# Binding at a loop tyrosine: substitutions in a minibinder

A tyrosine in a surface loop is the landmark of this site, offering a broad aromatic face and a hydroxyl group. It belongs to our target, a bacterial polymerase nucleotidyl transferase domain-containing protein.

Target sequence: MQPLFGLRTEELDIIRGILETAGPELERVAVFGSRAQGNYRPNSDLDLVLYGPLDEKSADRLWTLFQESPLPFSVDVKRYSAIVYLPLRQHIDQVAKPLFVHSAEGWVAEHDPDAAGAYHD

Starting minibinder, 77 residues: MSKEAKELLKILKKKLKRKGYKYNEELLEEAVEKVIESKEGSLDEMADFIVSVLEDKKLDEFSEEVEKEVIEFLKNQ

Computed backbone of the complex, before any changes:
Amino acid sequence: MQPLFGLRTEELDIIRGILETAGPELERVAVFGSRAQGNYRPNSDLDLVLYGPLDEKSADRLWTLFQESPLPFSVDVKRYSAIVYLPLRQHIDQVAKPLFVHSAEGWVAEHDPDAAGAYHD
Amino acid sequence: MSKEAKELLKILKKKLKRKGYKYNEELLEEAVEKVIESKEGSLDEMADFIVSVLEDKKLDEFSEEVEKEVIEFLKNQ
Repeated sequence: MQPLFGLRTEELDIIRGILETAGPELERVAVFGSRAQGNYRPNSDLDLVLYGPLDEKSADRLWTLFQESPLPFSVDVKRYSAIVYLPLRQHIDQVAKPLFVHSAEGWVAEHDPDAAGAYHD
Repeated sequence: MSKEAKELLKILKKKLKRKGYKYNEELLEEAVEKVIESKEGSLDEMADFIVSVLEDKKLDEFSEEVEKEVIEFLKNQ
């Protein structure tokens, strides 16, 4: 079974734990870049786009936590609301795939069951 | 494709091929053409868009070099 975006279960747990430090202003997180497009290697960067009315300080804090984490790849974060350049926004809209959504039960994976190979043995 | 877009594309293809970096040629051409056609964004966002269509971004330092090249080109146009 292929892992979700090339991410192992322990890596997803680390990412979820970091996202749990964000307040309710972070509403959902999607993957873009090479991992969303299926042209990645295990150590390719993870490009995340953050949705919701979170501010720049909150996004910078998350970025710092990712840099301090034991993840074996770099994590880039980009606030969707801060993207002004239309071609970049349109590209992200076309390629971005949901990773997590914030719910009453915490951060829940929002992915295609077929693409969630990490859940299946 | 405009003369300006062809010039930027030539510069980027040369840099990418010299380093052995893999890329989708059609996606790069489309991104360059969109950037040059309107030039609506900040230099940083336009360069980020071009870099975002590259296939392998494992080499963060190389991505910064590509971003710098795009930014310098756009400043001088």

All structures and binding effects described here are computed predictions, and none comes from a laboratory measurement.

The starting binder lays helix 3 across the site, from the target's Tyr85, past its Leu88 and His91, toward its charged Arg41 and Asp47. Each trial makes one or more substitutions in the parent, meaning the best binder so far, and is compared with it. Only an improvement is carried forward.

## Trial 1: D48L

Asp48, in binder helix 3, forms a salt bridge with target Lys78. The binder with D48L is predicted to roughly match the parent. It cannot be placed reliably on the target, however, so the tie is weak evidence that the bridge is dispensable. Asp48 stays.

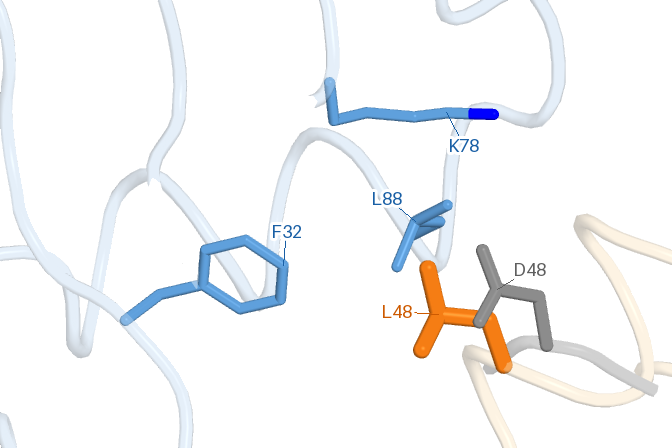
D48L beside target Phe32, Lys78 and Leu88, with the old side chain gray, the new one orange and target residues blue. These views use one predicted model apiece and draw its polar contacts as dashes; the text goes by what most predictions agree on, which may be fewer bonds.

## Trial 2: E40V

Glu40 sits in a binder loop and only grazes target Tyr85. Once E40V is made, the modelled interaction is undermined. No dependable binding geometry emerges, and so faint a contact hardly explains the loss. Perhaps the branched, hydrophobic valine suits this loop poorly.

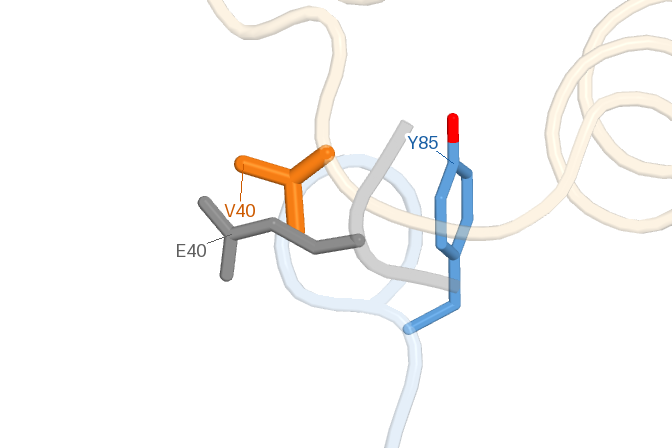
E40V near target Tyr85.

## Trial 3: E45V

Glu45, in binder helix 3, lies against target Val84 and Tyr85 and hydrogen-bonds to their backbone. With E45V, predicted binding moves downward. The variant's placement is uncertain, but valine is short and has no polar tip, so it probably cannot engage the target loop as glutamate does.

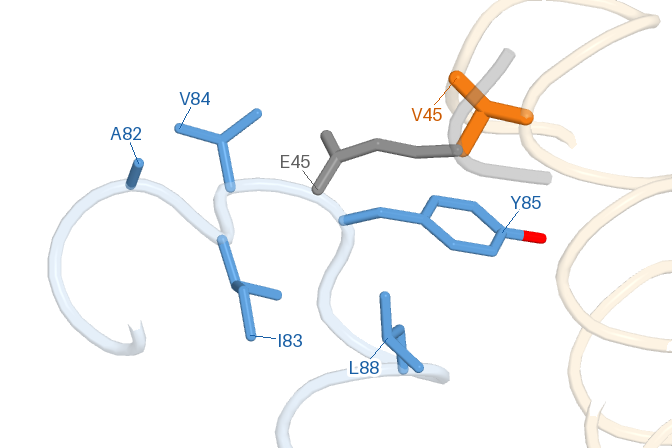
E45V with target Ala82, Ile83, Val84, Tyr85 and Leu88.

## Trial 4: D60Y

Asp60, in a binder loop, lies near target Asp45, bringing like charges together. Computed affinity following D60Y turns out lower, and the new contacts cannot be assigned. Removing a repulsion does not guarantee a gain: the bulky tyrosine may cost more than neutralizing the position saves.

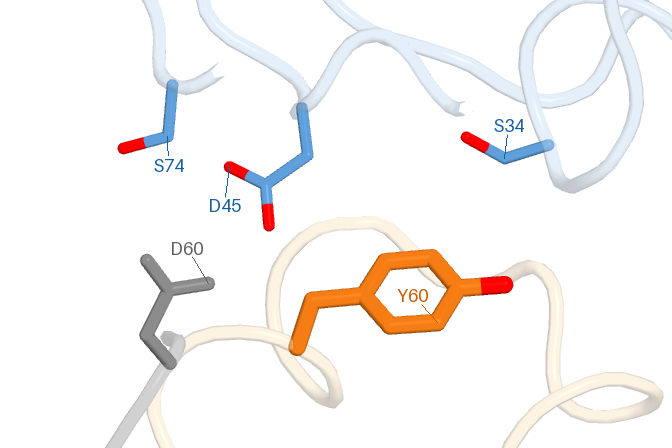
D60Y laid onto the parent's pose, with target Ser34, Asp45 and Ser74.

## Trial 5: E45D

This substitution keeps the charge of binder Glu45 but shortens the side chain that reaches the backbone of target Val84 and Tyr85. The binder with E45D is predicted to underperform the parent. Its position on the target is unresolved. Charge alone seems insufficient, and reach probably matters.

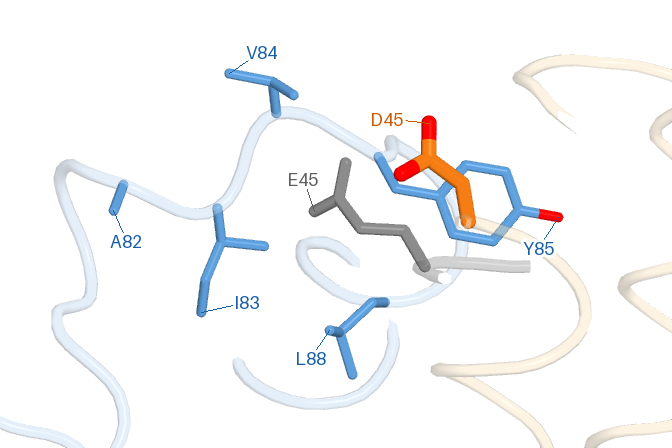
E45D beside the target's Ala82 to Tyr85 segment and Leu88.

## Trial 6: M46I

Met46, in binder helix 3, rests against target Tyr85. Once M46I is made, the predicted interaction is essentially preserved. Isoleucine touches the same tyrosine, apparently an adequate substitute. Among other changes, binder Ser38 gains a backbone hydrogen bond with target Tyr85, while binder Asp56 loses its salt bridge to target Arg41. Met46 stays.

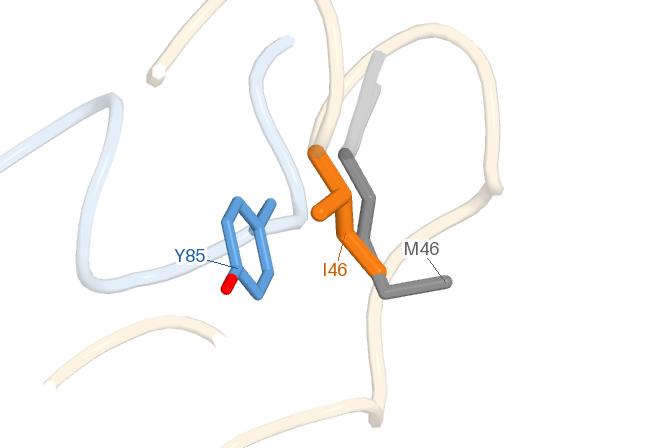
M46I next to target Tyr85.

## Trial 7: K34L/F49N

Lys34, in binder helix 2, brushes target Tyr85, while Phe49, in helix 3, nestles among target Tyr85, Pro87, Leu88 and His91. For K34L/F49N, the predicted direction of binding is downward, with no trustworthy pose. Losing a large hydrophobic ring is the likelier cause, although the paired substitutions cannot be separated.

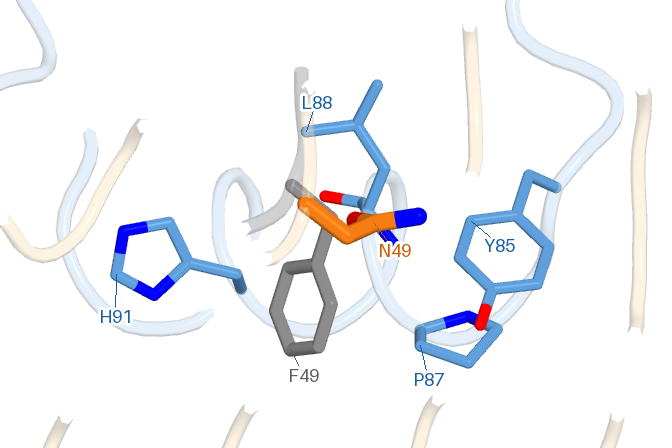
F49N laid onto the parent's pose, with target Tyr85, Pro87, Leu88 and His91.

## Trial 8: F49M

Here binder Phe49 changes alone, offering a flexible hydrophobic chain to the patch between target Tyr85 and His91. Predicted affinity following F49M is lower, and the binder finds no convincing placement. Hydrophobicity alone appears inadequate; the patch may need the flat, rigid shape of a phenyl ring.

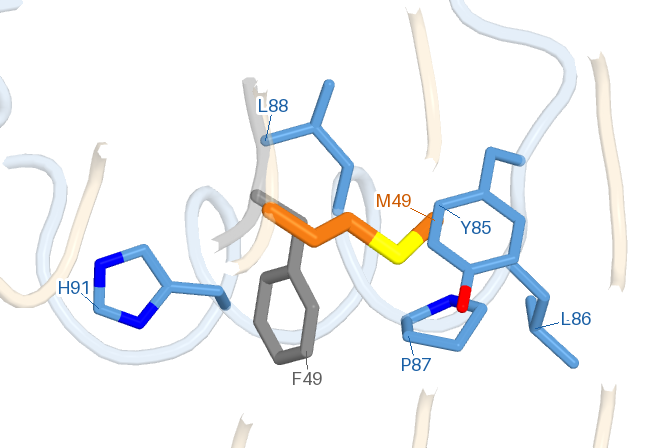
F49M laid onto the parent's pose, with target Tyr85, Leu86, Pro87, Leu88 and His91.

## Trial 9: K34Y/E55D

Both binder positions are peripheral: Lys34 skims target Tyr85, and Glu55, in helix 3, just reaches target Ser34 and Asn39. The binder with K34Y/E55D is expected to underperform the parent. Its geometry is uncertain, and the light original contacts neither explain the decline nor show which substitution causes it.

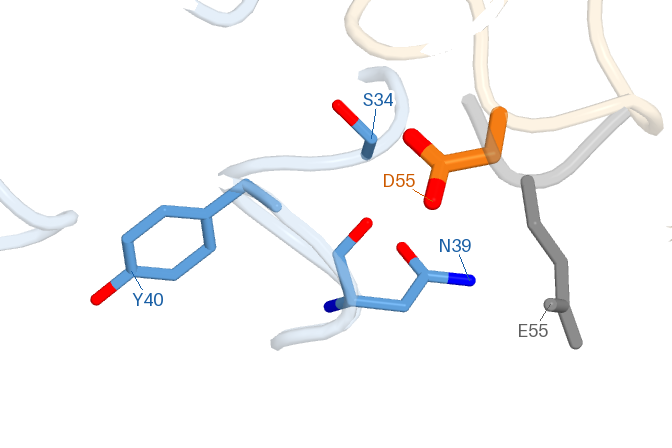
E55D laid onto the parent's pose, with target Ser34, Asn39 and Tyr40.

## Trial 10: E45I

Isoleucine offers hydrophobic bulk where binder Glu45 meets target Val84 and Tyr85. Once E45I is made, the computed interaction weakens, and no reliable pose remains. Like valine, isoleucine cannot form side-chain hydrogen bonds, and its branching near the backbone may fit this helical position poorly.

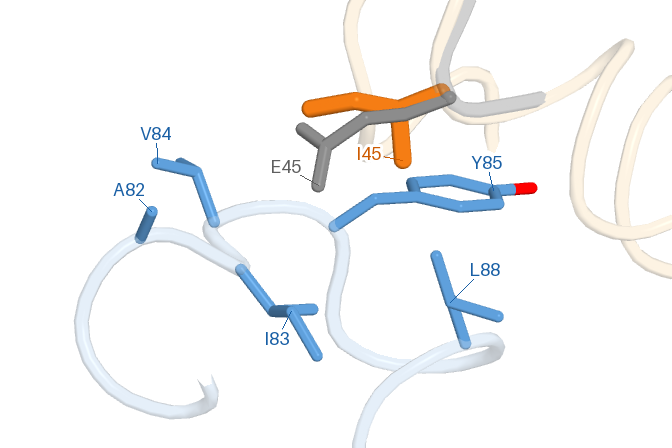
E45I laid onto the parent's pose, with target Ala82 to Tyr85 and Leu88.

## Trial 11: F49W

Tryptophan enlarges the aromatic group that binder Phe49 sets against target Tyr85, Pro87, Leu88 and His91. With F49W, predicted binding goes down, and the new contacts are undetermined. Taken with the methionine result, this suggests a patch that selects for size and shape, where an indole may be too large.

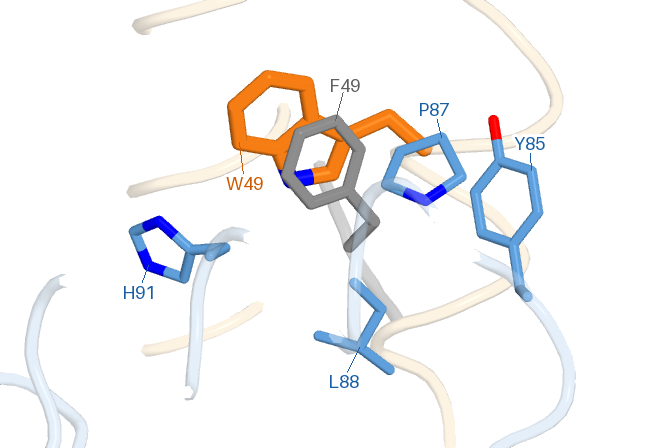
F49W among target Tyr85, Pro87, Leu88 and His91.

## Trial 12: M46K

This substitution puts a positive charge where binder Met46 leans on target Tyr85. Modelled affinity following M46K is about unchanged. Lysine still contacts the tyrosine, plausibly through its hydrocarbon stem. Binder Glu45 loses its hydrogen bonds to the target backbone, perhaps offset by new packing between binder Ser38 and target Tyr85. The parent is retained.

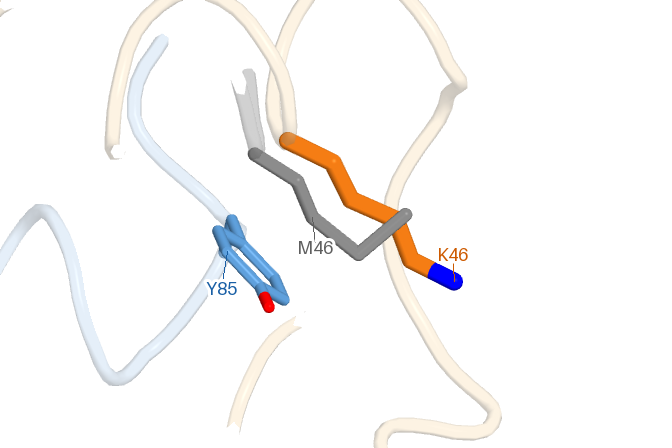
M46K next to target Tyr85.

## Trial 13: E45Q

Glutamine keeps the length of binder Glu45 but presents an amide to target Val84 and Tyr85. The binder with E45Q is predicted to outbind the parent, and becomes the new parent.

Gln45 hydrogen-bonds to the backbone of target Ala82, Val84 and Tyr85, and lies against target Ile83, Tyr85 and Leu88. An amide both donates and accepts hydrogen bonds, so it can pair with backbone carbonyls that a carboxylate cannot. A need for both reach and polarity would also explain the valine, isoleucine and aspartate results. Elsewhere, binder Ser38 gains a backbone hydrogen bond with target Tyr85, and binder Asp56 loses its bridge to target Arg41.

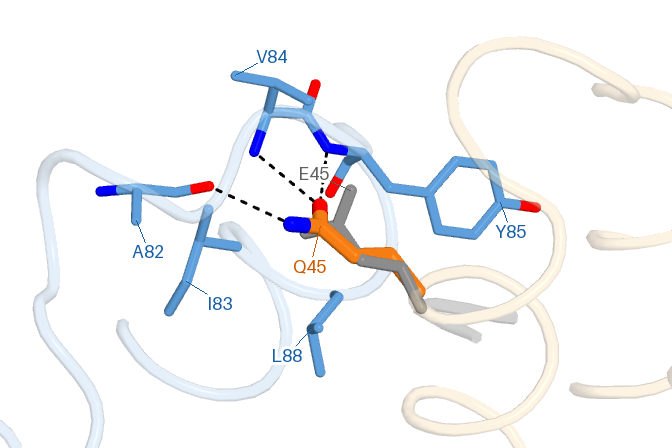
E45Q with target Ala82, Ile83, Val84, Tyr85 and Leu88.

## Trial 14: E55A

In this parent, binder Glu55 rests against target Gly33. Once E55A is made, the predicted interaction holds at about the parent's level. Ala55 makes a backbone hydrogen bond with target Asn39, which needs no long side chain, so the carboxylate seems to contribute little. The substitution is not kept.

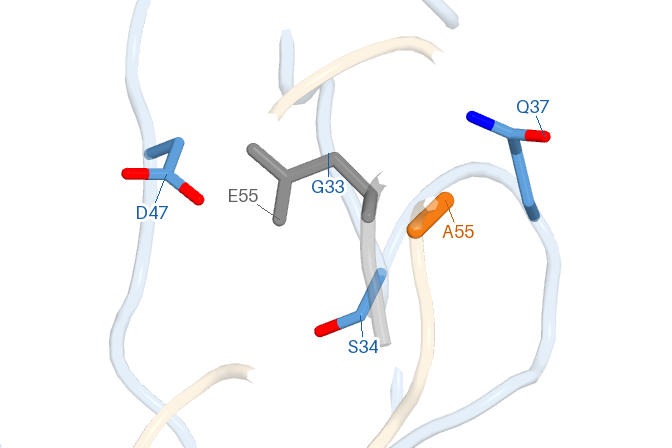
E55A with target Gly33, Ser34, Gln37 and Asp47.

## Trial 15: E55H

A polar ring now replaces binder Glu55 beside target Gly33. With E55H, computed binding shows no clear movement. His55 touches target Gln37 and makes a backbone hydrogen bond with target Asn39. As with alanine, the exchanged contacts appear to be of similar value, and Glu55 stays.

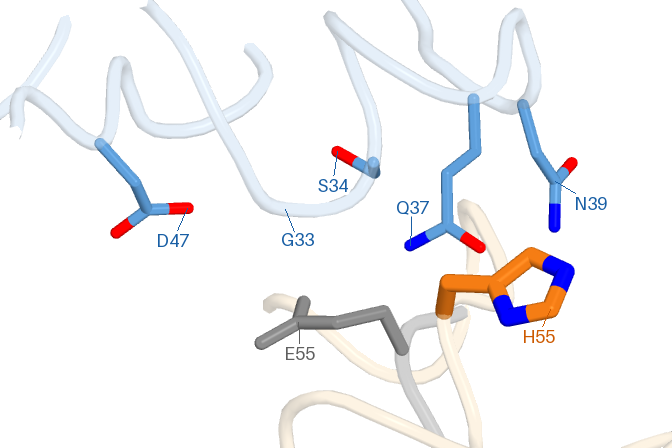
E55H with target Gly33, Ser34, Gln37, Asn39 and Asp47.

## Trial 16: S52N

Ser52, in binder helix 3, has a backbone hydrogen bond with target His91. Predicted affinity following S52N turns out higher. Asn52 keeps that bond and also reaches target Phe32, so the slightly larger side chain probably fills space that serine leaves open. The parent now carries E45Q/S52N.

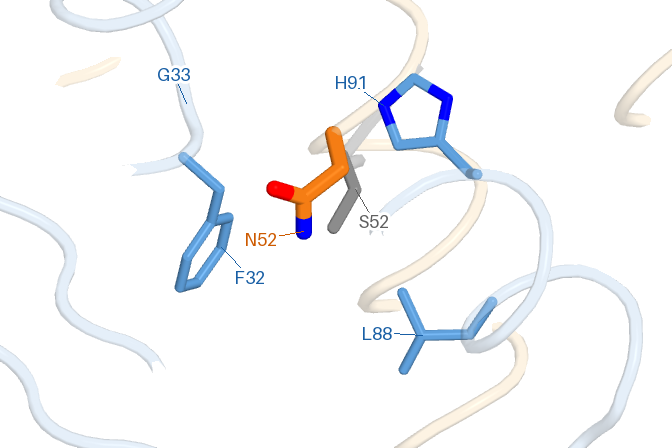
S52N with target Phe32, Gly33, Leu88 and His91.

## Trial 17: E55L

Binder Glu55 now contacts target Gln37 and has a backbone hydrogen bond with target Asn39. The binder with E55L is predicted to underperform the parent by a wide margin.

The binder shifts, leaving Leu55 without a lasting contact. Binder Phe49 parts from target His91. Although binder Lys19 gains a salt bridge to target Asp47, like charges meet elsewhere: binder Lys15 approaches target Lys78, and binder Asp48 approaches target Asp76. Since alanine and histidine are tolerated in the preceding parent, the likely problem is a bulky, wholly nonpolar group at a polar edge.

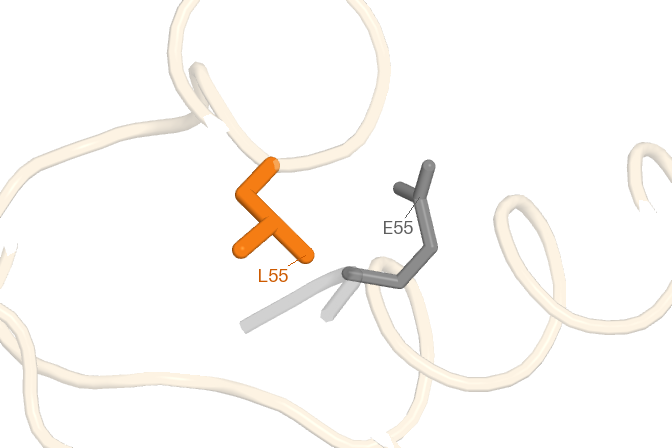
E55L with the parent laid onto the new pose and no target residue near enough to draw.

## Trial 18: D60H

Binder Asp60 now touches target Asp45 and hydrogen-bonds to its backbone, despite their like charges. Once D60H is made, the modelled interaction is largely preserved. His60 hydrogen-bonds to target Asp45 and contacts target Ser74, while binder Glu55 loses touch with target Gln37. These changes may cancel. As with tyrosine, removing the negative charge brings no predicted gain, and Asp60 stays.

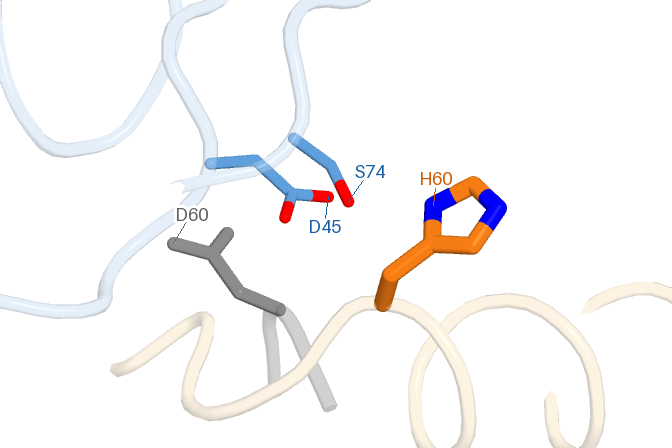
D60H with the parent laid onto the new pose, beside target Asp45 and Ser74.

## Trial 19: S38E/E40N

Ser38, in binder helix 2, touches and hydrogen-bonds to target Tyr85, while binder Glu40, in the following loop, has no consistent partner. With S38E/E40N, predicted binding moves sharply upward, and both substitutions are kept.

Local contacts do not explain the gain: Glu38 has no stable partner, and Asn40 only grazes target Tyr85. The binder repositions, however, so that its Arg18 forms a salt bridge with target Asp45, and its Lys19 with target Asp45 and Asp47. These bridges plausibly outweigh the losses, which include binder Val35's contact with target Tyr85 and binder Asn52's backbone hydrogen bond with target His91. Neither substitution can be credited alone.

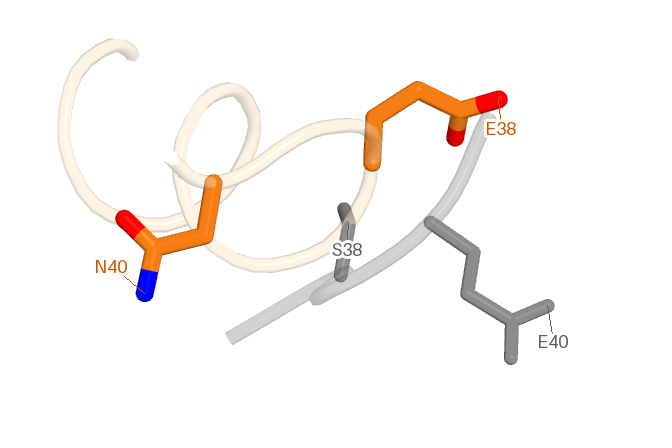
S38E/E40N with the parent laid onto the new pose and no target residue near enough to draw.

## The final design

The best design overall carries S38E/E40N/E45Q/S52N. It is predicted to bind far better than the starting binder, and its interface is modelled with confidence.

Final sequence: MSKEAKELLKILKKKLKRKGYKYNEELLEEAVEKVIEEKNGSLDQMADFIVNVLEDKKLDEFSEEVEKEVIEFLKNQ

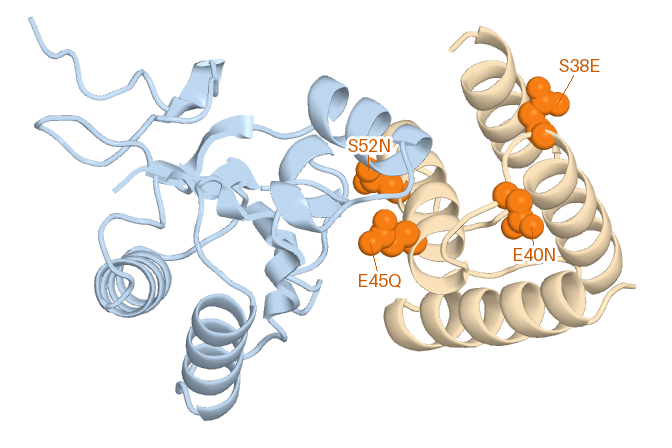
The whole final complex, with the target pale blue, the binder pale orange and side chains that differ from the start as orange spheres.

## What this target wants from a binder

The predictions favor an interface centred on binder helix 3. Position 45 does best with glutamine, long and polar enough to pair with the target backbone from Ala82 to Tyr85. Position 49 favors phenylalanine against target Tyr85, Pro87, Leu88 and His91. At position 52, asparagine is preferred to serine, and in the final complex it touches and hydrogen-bonds to target His91. Position 46 is more permissive, with methionine, isoleucine and lysine all able to lie against target Tyr85.

Around this core, the favored pose pairs opposite charges: binder Arg18 and Lys19, in helix 1, face the acidic patch of target Asp45 and Asp47, and binder Asp48 meets target Lys78. Binder Phe73 and Leu74, in helix 4, add packing around target Pro87. This arrangement appears with binder Glu38 and Asn40 together, although neither makes much contact itself.

The predictions argue against short or nonpolar side chains at binder position 45, methionine or tryptophan at 49, valine at 40, tyrosine at 60 and especially leucine at 55. They favor keeping a fitted phenyl ring on the hydrophobic patch, flanking it with amides, and meeting the target's charged rim with opposite charges.